Biochemist: The target is a hemerythrin-like domain-containing protein from Polyangia, possibly just one domain of it: MTDPFALHHDGLVQVHRALSGAFATVIAAPDLPHIIPAARTAAGFLNGHHMMESEVLFPGLRKRARLRSTDVGFLDACDREHHELHLLNERLLAAATAPHPAKIAIVSLARDIATHLAIHTKEEEAGLSPERLSEVISIEGFLEIGRELEDARARALAALGQQ

The starting binder is a nanobody, numbered sequentially along its chain: QVQLVESGGGLVQAGGSLRLSCAASGRIPDIMTVGWFRQAPGKERESVAAILWGVGSTHYADSVKGRFTISRDNSKNTVYLQMNSLKPEDTAVYYCAAGLFLPSYLGLRYDYWGQGTQVTVSS

Co-folded model of the target and the binder:
Amino acid sequence: MTDPFALHHDGLVQVHRALSGAFATVIAAPDLPHIIPAARTAAGFLNGHHMMESEVLFPGLRKRARLRSTDVGFLDACDREHHELHLLNERLLAAATAPHPAKIAIVSLARDIATHLAIHTKEEEAGLSPERLSEVISIEGFLEIGRELEDARARALAALGQQ
Amino acid sequence: QVQLVESGGGLVQAGGSLRLSCAASGRIPDIMTVGWFRQAPGKERESVAAILWGVGSTHYADSVKGRFTISRDNSKNTVYLQMNSLKPEDTAVYYCAAGLFLPSYLGLRYDYWGQGTQVTVSS
């Protein structure tokens, strides 16, 4: 049986690399017809990823894990960083939907997001390592969180099928 | 529901090229990831390349970087895998897959899979 902590961590790393690539694509886009849809999509990816973490994973850990004060502090810091990135993301979306969008403004916001994201994702990957998680939650407890993550993902997929 | 159909596989000599196509049955939502996977006999299926549909950003396995290129054509709802400098170890059944750009407990999950297309690279 594959280690569920390692499976989750591998998926987390893959998503974080893809998010980094999405914002790099926004920054490198040649013109408004390319940058506007890229920015909307990259922002949507980031919002969806952080919603899964802050609304499903972290509450699951707070409920089911035996967290030490440093673990609580880590999760609190991640939630604050998610909020800060969300505010930048809202500014990016507003810039991309403005009546007269400016490429330079969109690139500037995407660069700010990319910089904050690079630091945030490295710290998050370390703090959610298989070693760290195994210290505070049982495999059975983590599998319960895994089911909640799969259920939330399935609802998101079903919602897309209706649009 | 997205249905995926691969084409373009075949027999090619080492050093040669092939281009695989993956046609989707309808519009691919912008937040989907589309990827190519391969499975050689007796081996586990492995990720080869992926593209985030709405953005167009790409990711590659180390073993294919610089040789393979994933791309998309939005108007045809089609993803391509251009495979250059092919090696015998690239021999496998290649699968196209699509899924939400979100991790799951089991890693990145792909919800829709094609039937596969055989690629054989002779030495």

Where does it sit?

Structural biologist: On a helical surface. Its CDR1 and CDR2 loops meet the region around target Phe45, while CDR3 spreads from target Leu7 and Val15 across to Glu150, Arg153 and Leu157. These structures and binding effects, however believable, are all computed rather than measured. Each mutant is compared with the parent, the best design so far.

Biochemist: Binder Gly107, in CDR3, grazes target Leu7 and Gly11. Which direction does binding move with glutamate in place of Gly107?

Structural biologist: Downward, by prediction, so the parent stays. The mutant has no reliable pose, but a charged side chain probably fits poorly against that nonpolar spot.

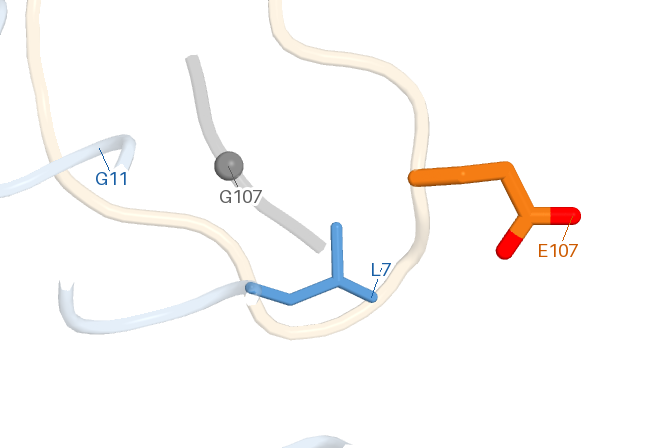
Glutamate in place of Gly107, laid onto the parent's pose near target Leu7 and Gly11, with the old side chain gray, the new one orange and target residues blue. Only one of the repeated predictions is pictured each time, with dashes for its possible hydrogen bonds; the text counts only contacts that most of the models share.

Biochemist: Binder Ser104, in CDR3, rests against target Glu150 and hydrogen-bonds to it. What does glycine in place of Ser104 do to affinity?

Structural biologist: It raises predicted affinity greatly, and this mutant becomes the parent. Gly104 only brushes target Leu149, Glu150 and Arg153, but binder Tyr105 gains a hydrogen bond to the backbone of target Pro4, and binder Pro103 reaches target His49. Some contacts go, including binder Phe101 with target Val15. Glycine may let the loop settle in a way that outweighs the lost hydrogen bond.

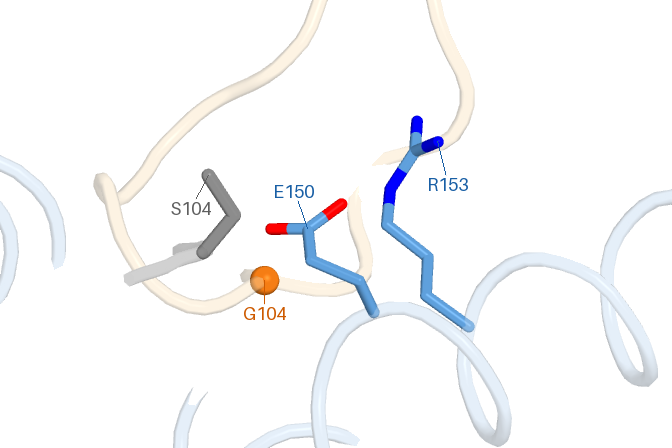
Glycine in place of Ser104, with target Glu150 and Arg153.

Biochemist: Binder Gly54, in CDR2, lightly touches target Pro37, Ala38 and Thr41. Can a mutant with alanine in place of Gly54 out-bind the parent?

Structural biologist: No, it is predicted to fall far short, and its placement is uncertain. Perhaps there is no room for a methyl group, or the turn needs backbone angles that favor glycine.

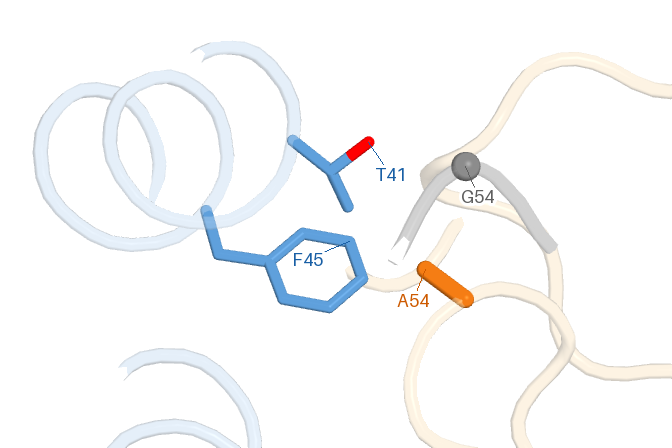
Alanine in place of Gly54, with target Thr41 and Phe45.

Biochemist: Binder Tyr112, at the end of CDR3, just reaches target Leu157. With arginine in place of Tyr112, would the complex be more or less stable?

Structural biologist: Much less stable in the prediction, with no trustworthy pose. So slight a contact hardly explains that; losing the ring or adding a charge might unsettle the loop.

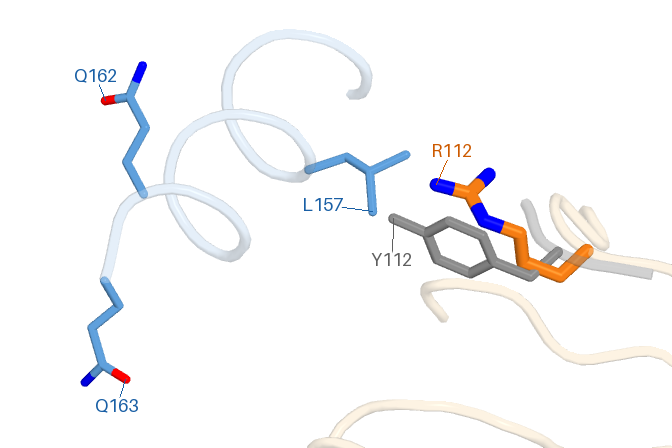
Arginine in place of Tyr112, with target Leu157, Gln162 and Gln163.

Biochemist: And which way does binding go with leucine in place of Tyr112, that same marginal neighbor of target Leu157?

Structural biologist: Sharply downward, as modelled. Leu112 makes no lasting target contact, and binder Val55 loses target Ala42. Leucine is uncharged, so the missing tyrosine looks like the common problem.

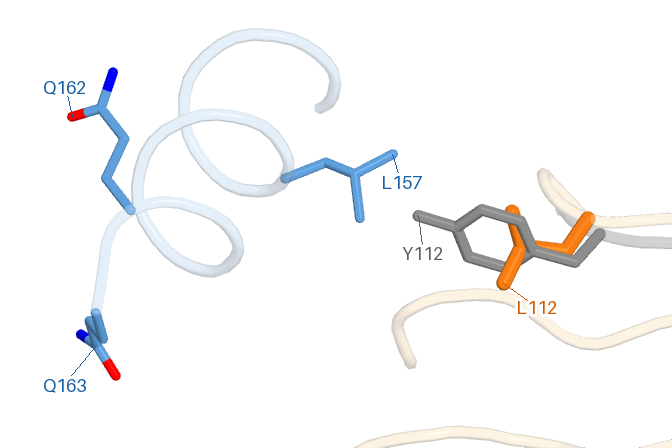
Leucine in place of Tyr112, with target Leu157, Gln162 and Gln163.

Biochemist: Binder Leu108, in CDR3, lies against target Gln14 and Val15. How does glycine in place of Leu108 affect affinity?

Structural biologist: It lowers computed affinity. Gly108 has no stable contact with the target. Binder Pro29 and Met32 pick up target Leu160 and Leu157, respectively, but binder Val55 loses target Phe45, binder Phe101 loses target Leu19, and binder Leu102 loses its backbone hydrogen bond to target Arg153. The leucine's bulk probably helps seat the loop.

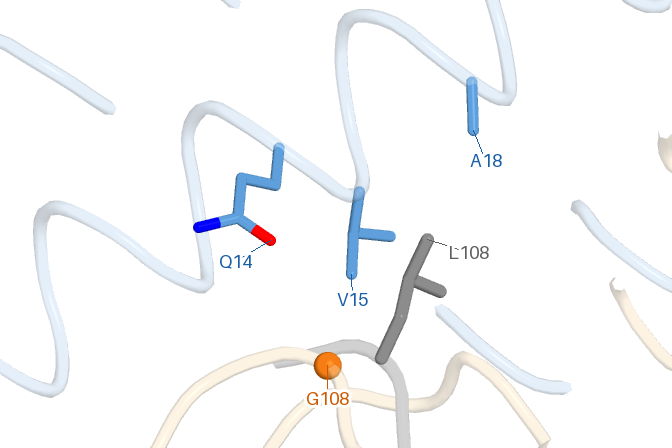
Glycine in place of Leu108, with target Gln14, Val15 and Ala18.

Biochemist: Binder Ile31, in CDR1, contacts target Phe45 and Leu160. Can leucine in place of Ile31 beat the parent?

Structural biologist: Yes, it is predicted to, and it joins Gly104 in the new parent. Leu31 keeps target Phe45 and trades Leu160 for Gly44. Leucine branches farther from the backbone, which may suit the shallow surface that a helical glycine leaves.

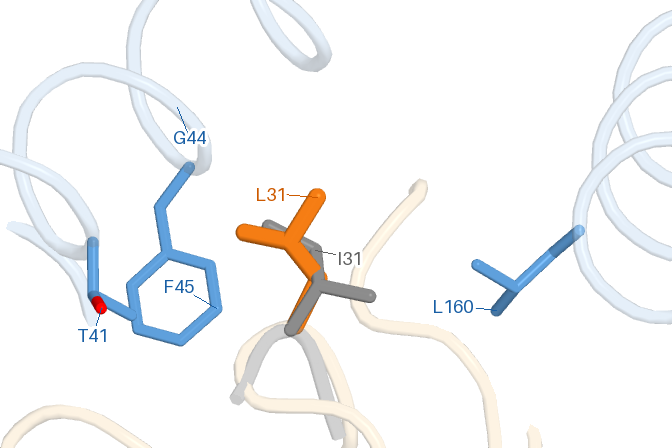
Leucine in place of Ile31, with target Thr41, Gly44, Phe45 and Leu160.

Biochemist: Back to binder Tyr112 and its faint touch on target Leu157. Would phenylalanine in place of Tyr112 make the complex more or less stable?

Structural biologist: About equally stable, by prediction, so tyrosine stays. Phe112 has no persistent target contact. Taken with arginine and leucine, this suggests the hydroxyl is dispensable while the aromatic ring matters, possibly by supporting the binder's own loop.

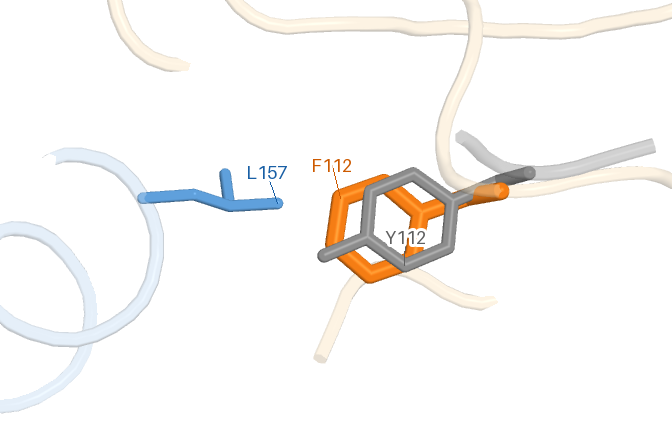
Phenylalanine in place of Tyr112, with target Leu157.

Biochemist: Binder Gly99, early in CDR3, skims target Arg153. Where does binding go with asparagine in place of Gly99?

Structural biologist: Far downward in the prediction, and no dependable pose emerges. A side chain here may crowd the base of the loop, next to where binder Leu100 hydrogen-bonds to that arginine.

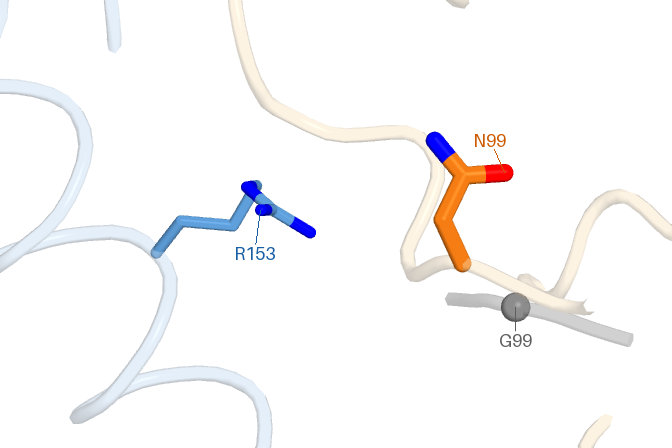
Asparagine in place of Gly99, with target Arg153.

Biochemist: Binder Pro103, in CDR3, sits against target Val15 and His49. What does serine in place of Pro103 do to affinity?

Structural biologist: It raises predicted affinity, so Ser103 is carried forward with Gly104 and Leu31. The serine only grazes target Val15, Met52 and Leu149, but the backbone of binder Leu102 now hydrogen-bonds to target His49. Binder Leu31 swaps target Gly44 back for Leu160, and binder Met32 gains target Leu157, while binder Leu52 and Val55 lose target Ala18 and Ala42, respectively. Removing proline's ring plausibly frees the backbone to make that hydrogen bond.

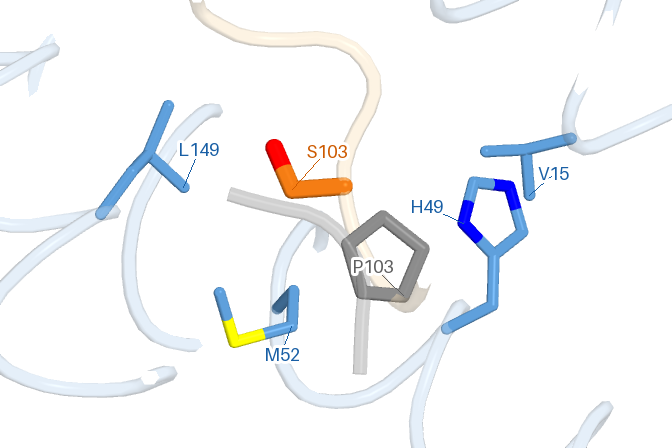
Serine in place of Pro103, with target Val15, His49, Met52 and Leu149.

Biochemist: In this parent, binder Leu108 rests on target Gln14. Can isoleucine in place of Leu108 bind more tightly?

Structural biologist: No, the prediction is roughly a tie, and leucine stays. Ile108 keeps target Gln14 and adds Gly11, while binder Val55 regains target Ala42. Given the glycine result, nonpolar bulk seems to matter more here than the exact branching.

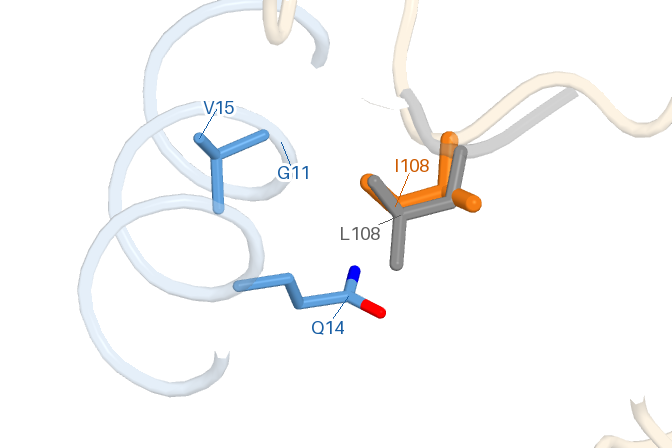
Isoleucine in place of Leu108, with target Gly11, Gln14 and Val15.

Biochemist: Binder Tyr105, in CDR3, now lies across target Phe142, Gly146 and Leu149. With histidine in place of Tyr105, is the complex more or less stable?

Structural biologist: Its modelled stability is about the same, so the parent stands. His105 contacts target Leu149, Glu150 and Arg153, hydrogen-bonding to the side chain and backbone of Glu150. Those polar gains may simply offset the lost packing against Phe142 and Gly146.

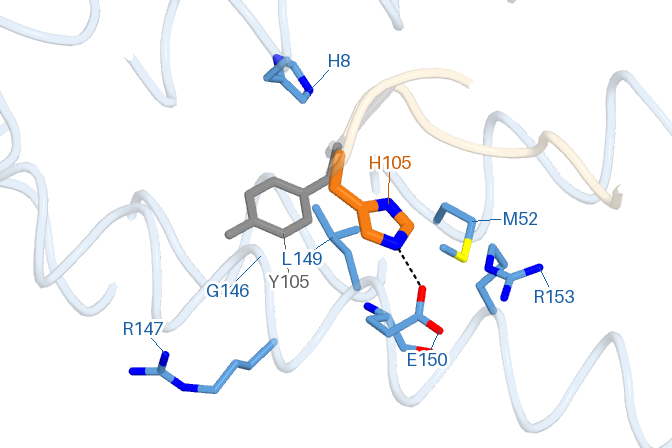
Histidine in place of Tyr105, with target residues including Gly146, Leu149, Glu150 and Arg153.

Biochemist: Binder Asp111, in CDR3, forms a salt bridge with target Arg153 and leans on Leu157. Which direction does binding take with leucine in place of Asp111?

Structural biologist: Downward, by prediction. Leu111 makes only glancing contact with either residue, so it apparently gives up the charge pairing without useful packing in return.

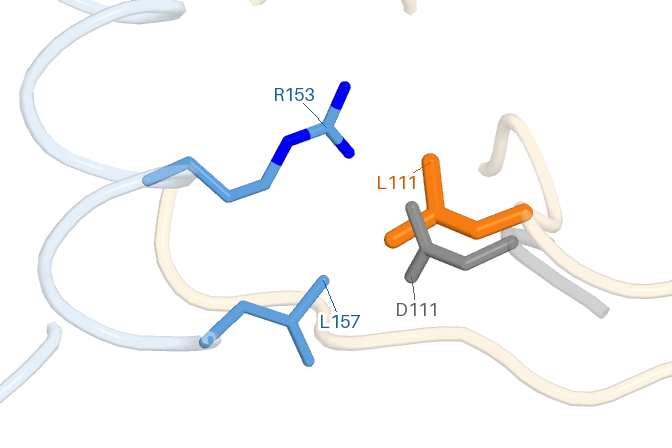
Leucine in place of Asp111, with target Arg153 and Leu157.

Biochemist: Binder Leu100, in CDR3, nestles against target Ala156, Leu157 and Leu160, and its backbone hydrogen-bonds to Arg153. What does glutamine in place of Leu100 do to affinity?

Structural biologist: It lowers expected affinity greatly. Gln100 keeps the hydrogen bond and Leu157 but loses Ala156 and Leu160. New contacts from binder Leu31 and Leu52 around target Thr41 do not compensate. A polar amide is probably a poor match for this hydrophobic patch.

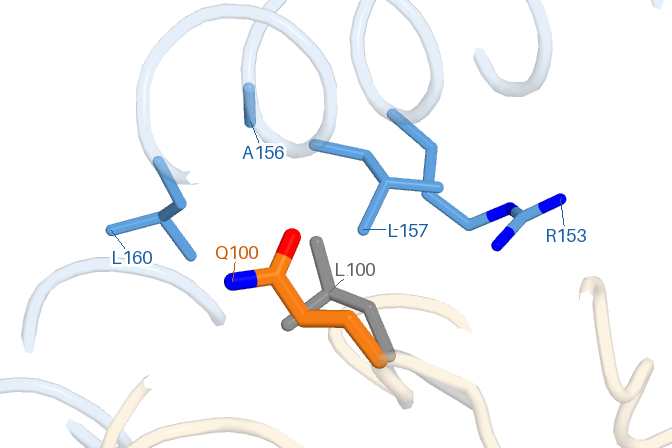
Glutamine in place of Leu100, with target Arg153, Ala156, Leu157 and Leu160.

Biochemist: Binder Ser57, in CDR2, brushes target Gly21, Ala22 and Thr25. Can a mutant with leucine in place of Ser57 out-bind the parent?

Structural biologist: No, it falls short in the prediction. Leu57 settles against target Ala18 and Gly21, and binder Leu31 gains target Thr41 and Gly44, but binder Val55 loses target Ala22. The larger side chain may nudge CDR2 out of place, though the contacts alone don't settle it.

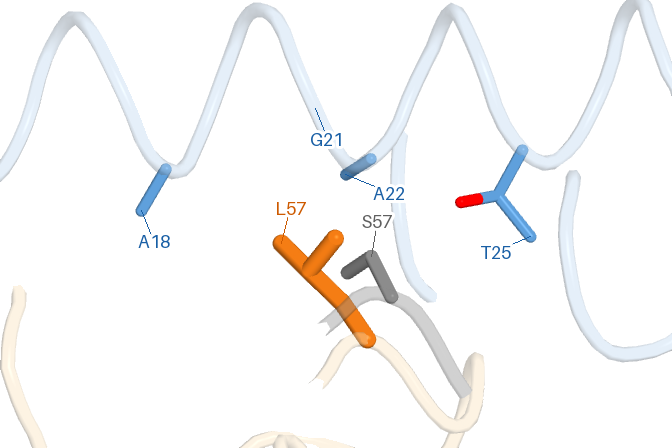
Leucine in place of Ser57, with target Ala18, Gly21, Ala22 and Thr25.

Biochemist: Which design comes out best overall?

Structural biologist: The one with the Leu31, Ser103 and Gly104 substitutions, which has a confidently modelled interface and is predicted to bind far better than the start: QVQLVESGGGLVQAGGSLRLSCAASGRIPDLMTVGWFRQAPGKERESVAAILWGVGSTHYADSVKGRFTISRDNSKNTVYLQMNSLKPEDTAVYYCAAGLFLSGYLGLRYDYWGQGTQVTVSS

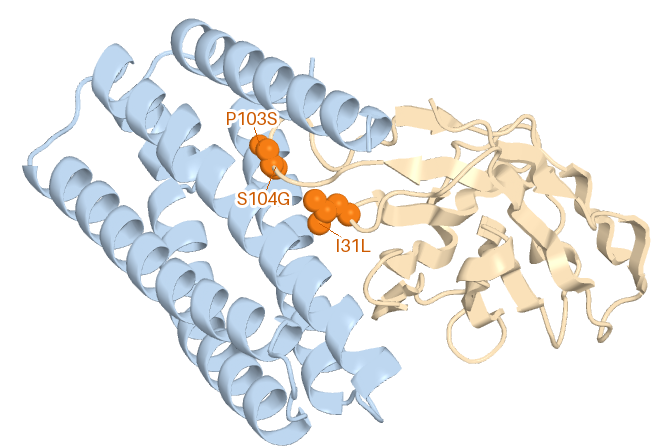
The whole final complex, with the target pale blue, the binder pale orange and the side chains that differ from the start as orange spheres.

Biochemist: So what does this target want from a binder?

Structural biologist: The predictions favor nonpolar side chains over its hydrophobic patches: binder Leu100 on target Ala156, Leu157 and Leu160, and binder Leu31 on target Phe45 and Leu160. Binder Leu52 and Leu102 also cover Phe45, and binder Val55 lies by target Ala22 and Thr41, though none of these is varied. The favored polar links are binder Asp111 to target Arg153, and the backbones of binder Leu100 and Leu102 to target Arg153 and His49, respectively.

Within the binder, they favor serine at 103 and glycine at 104, and accept tyrosine or histidine at 105, leucine or isoleucine at 108, and either tyrosine or phenylalanine at 112. They argue against adding side chains at Gly54, Gly99 or Gly107, enlarging Ser57, making position 100 polar, or removing the bulk at 108, the charge at 111 or the ring at 112.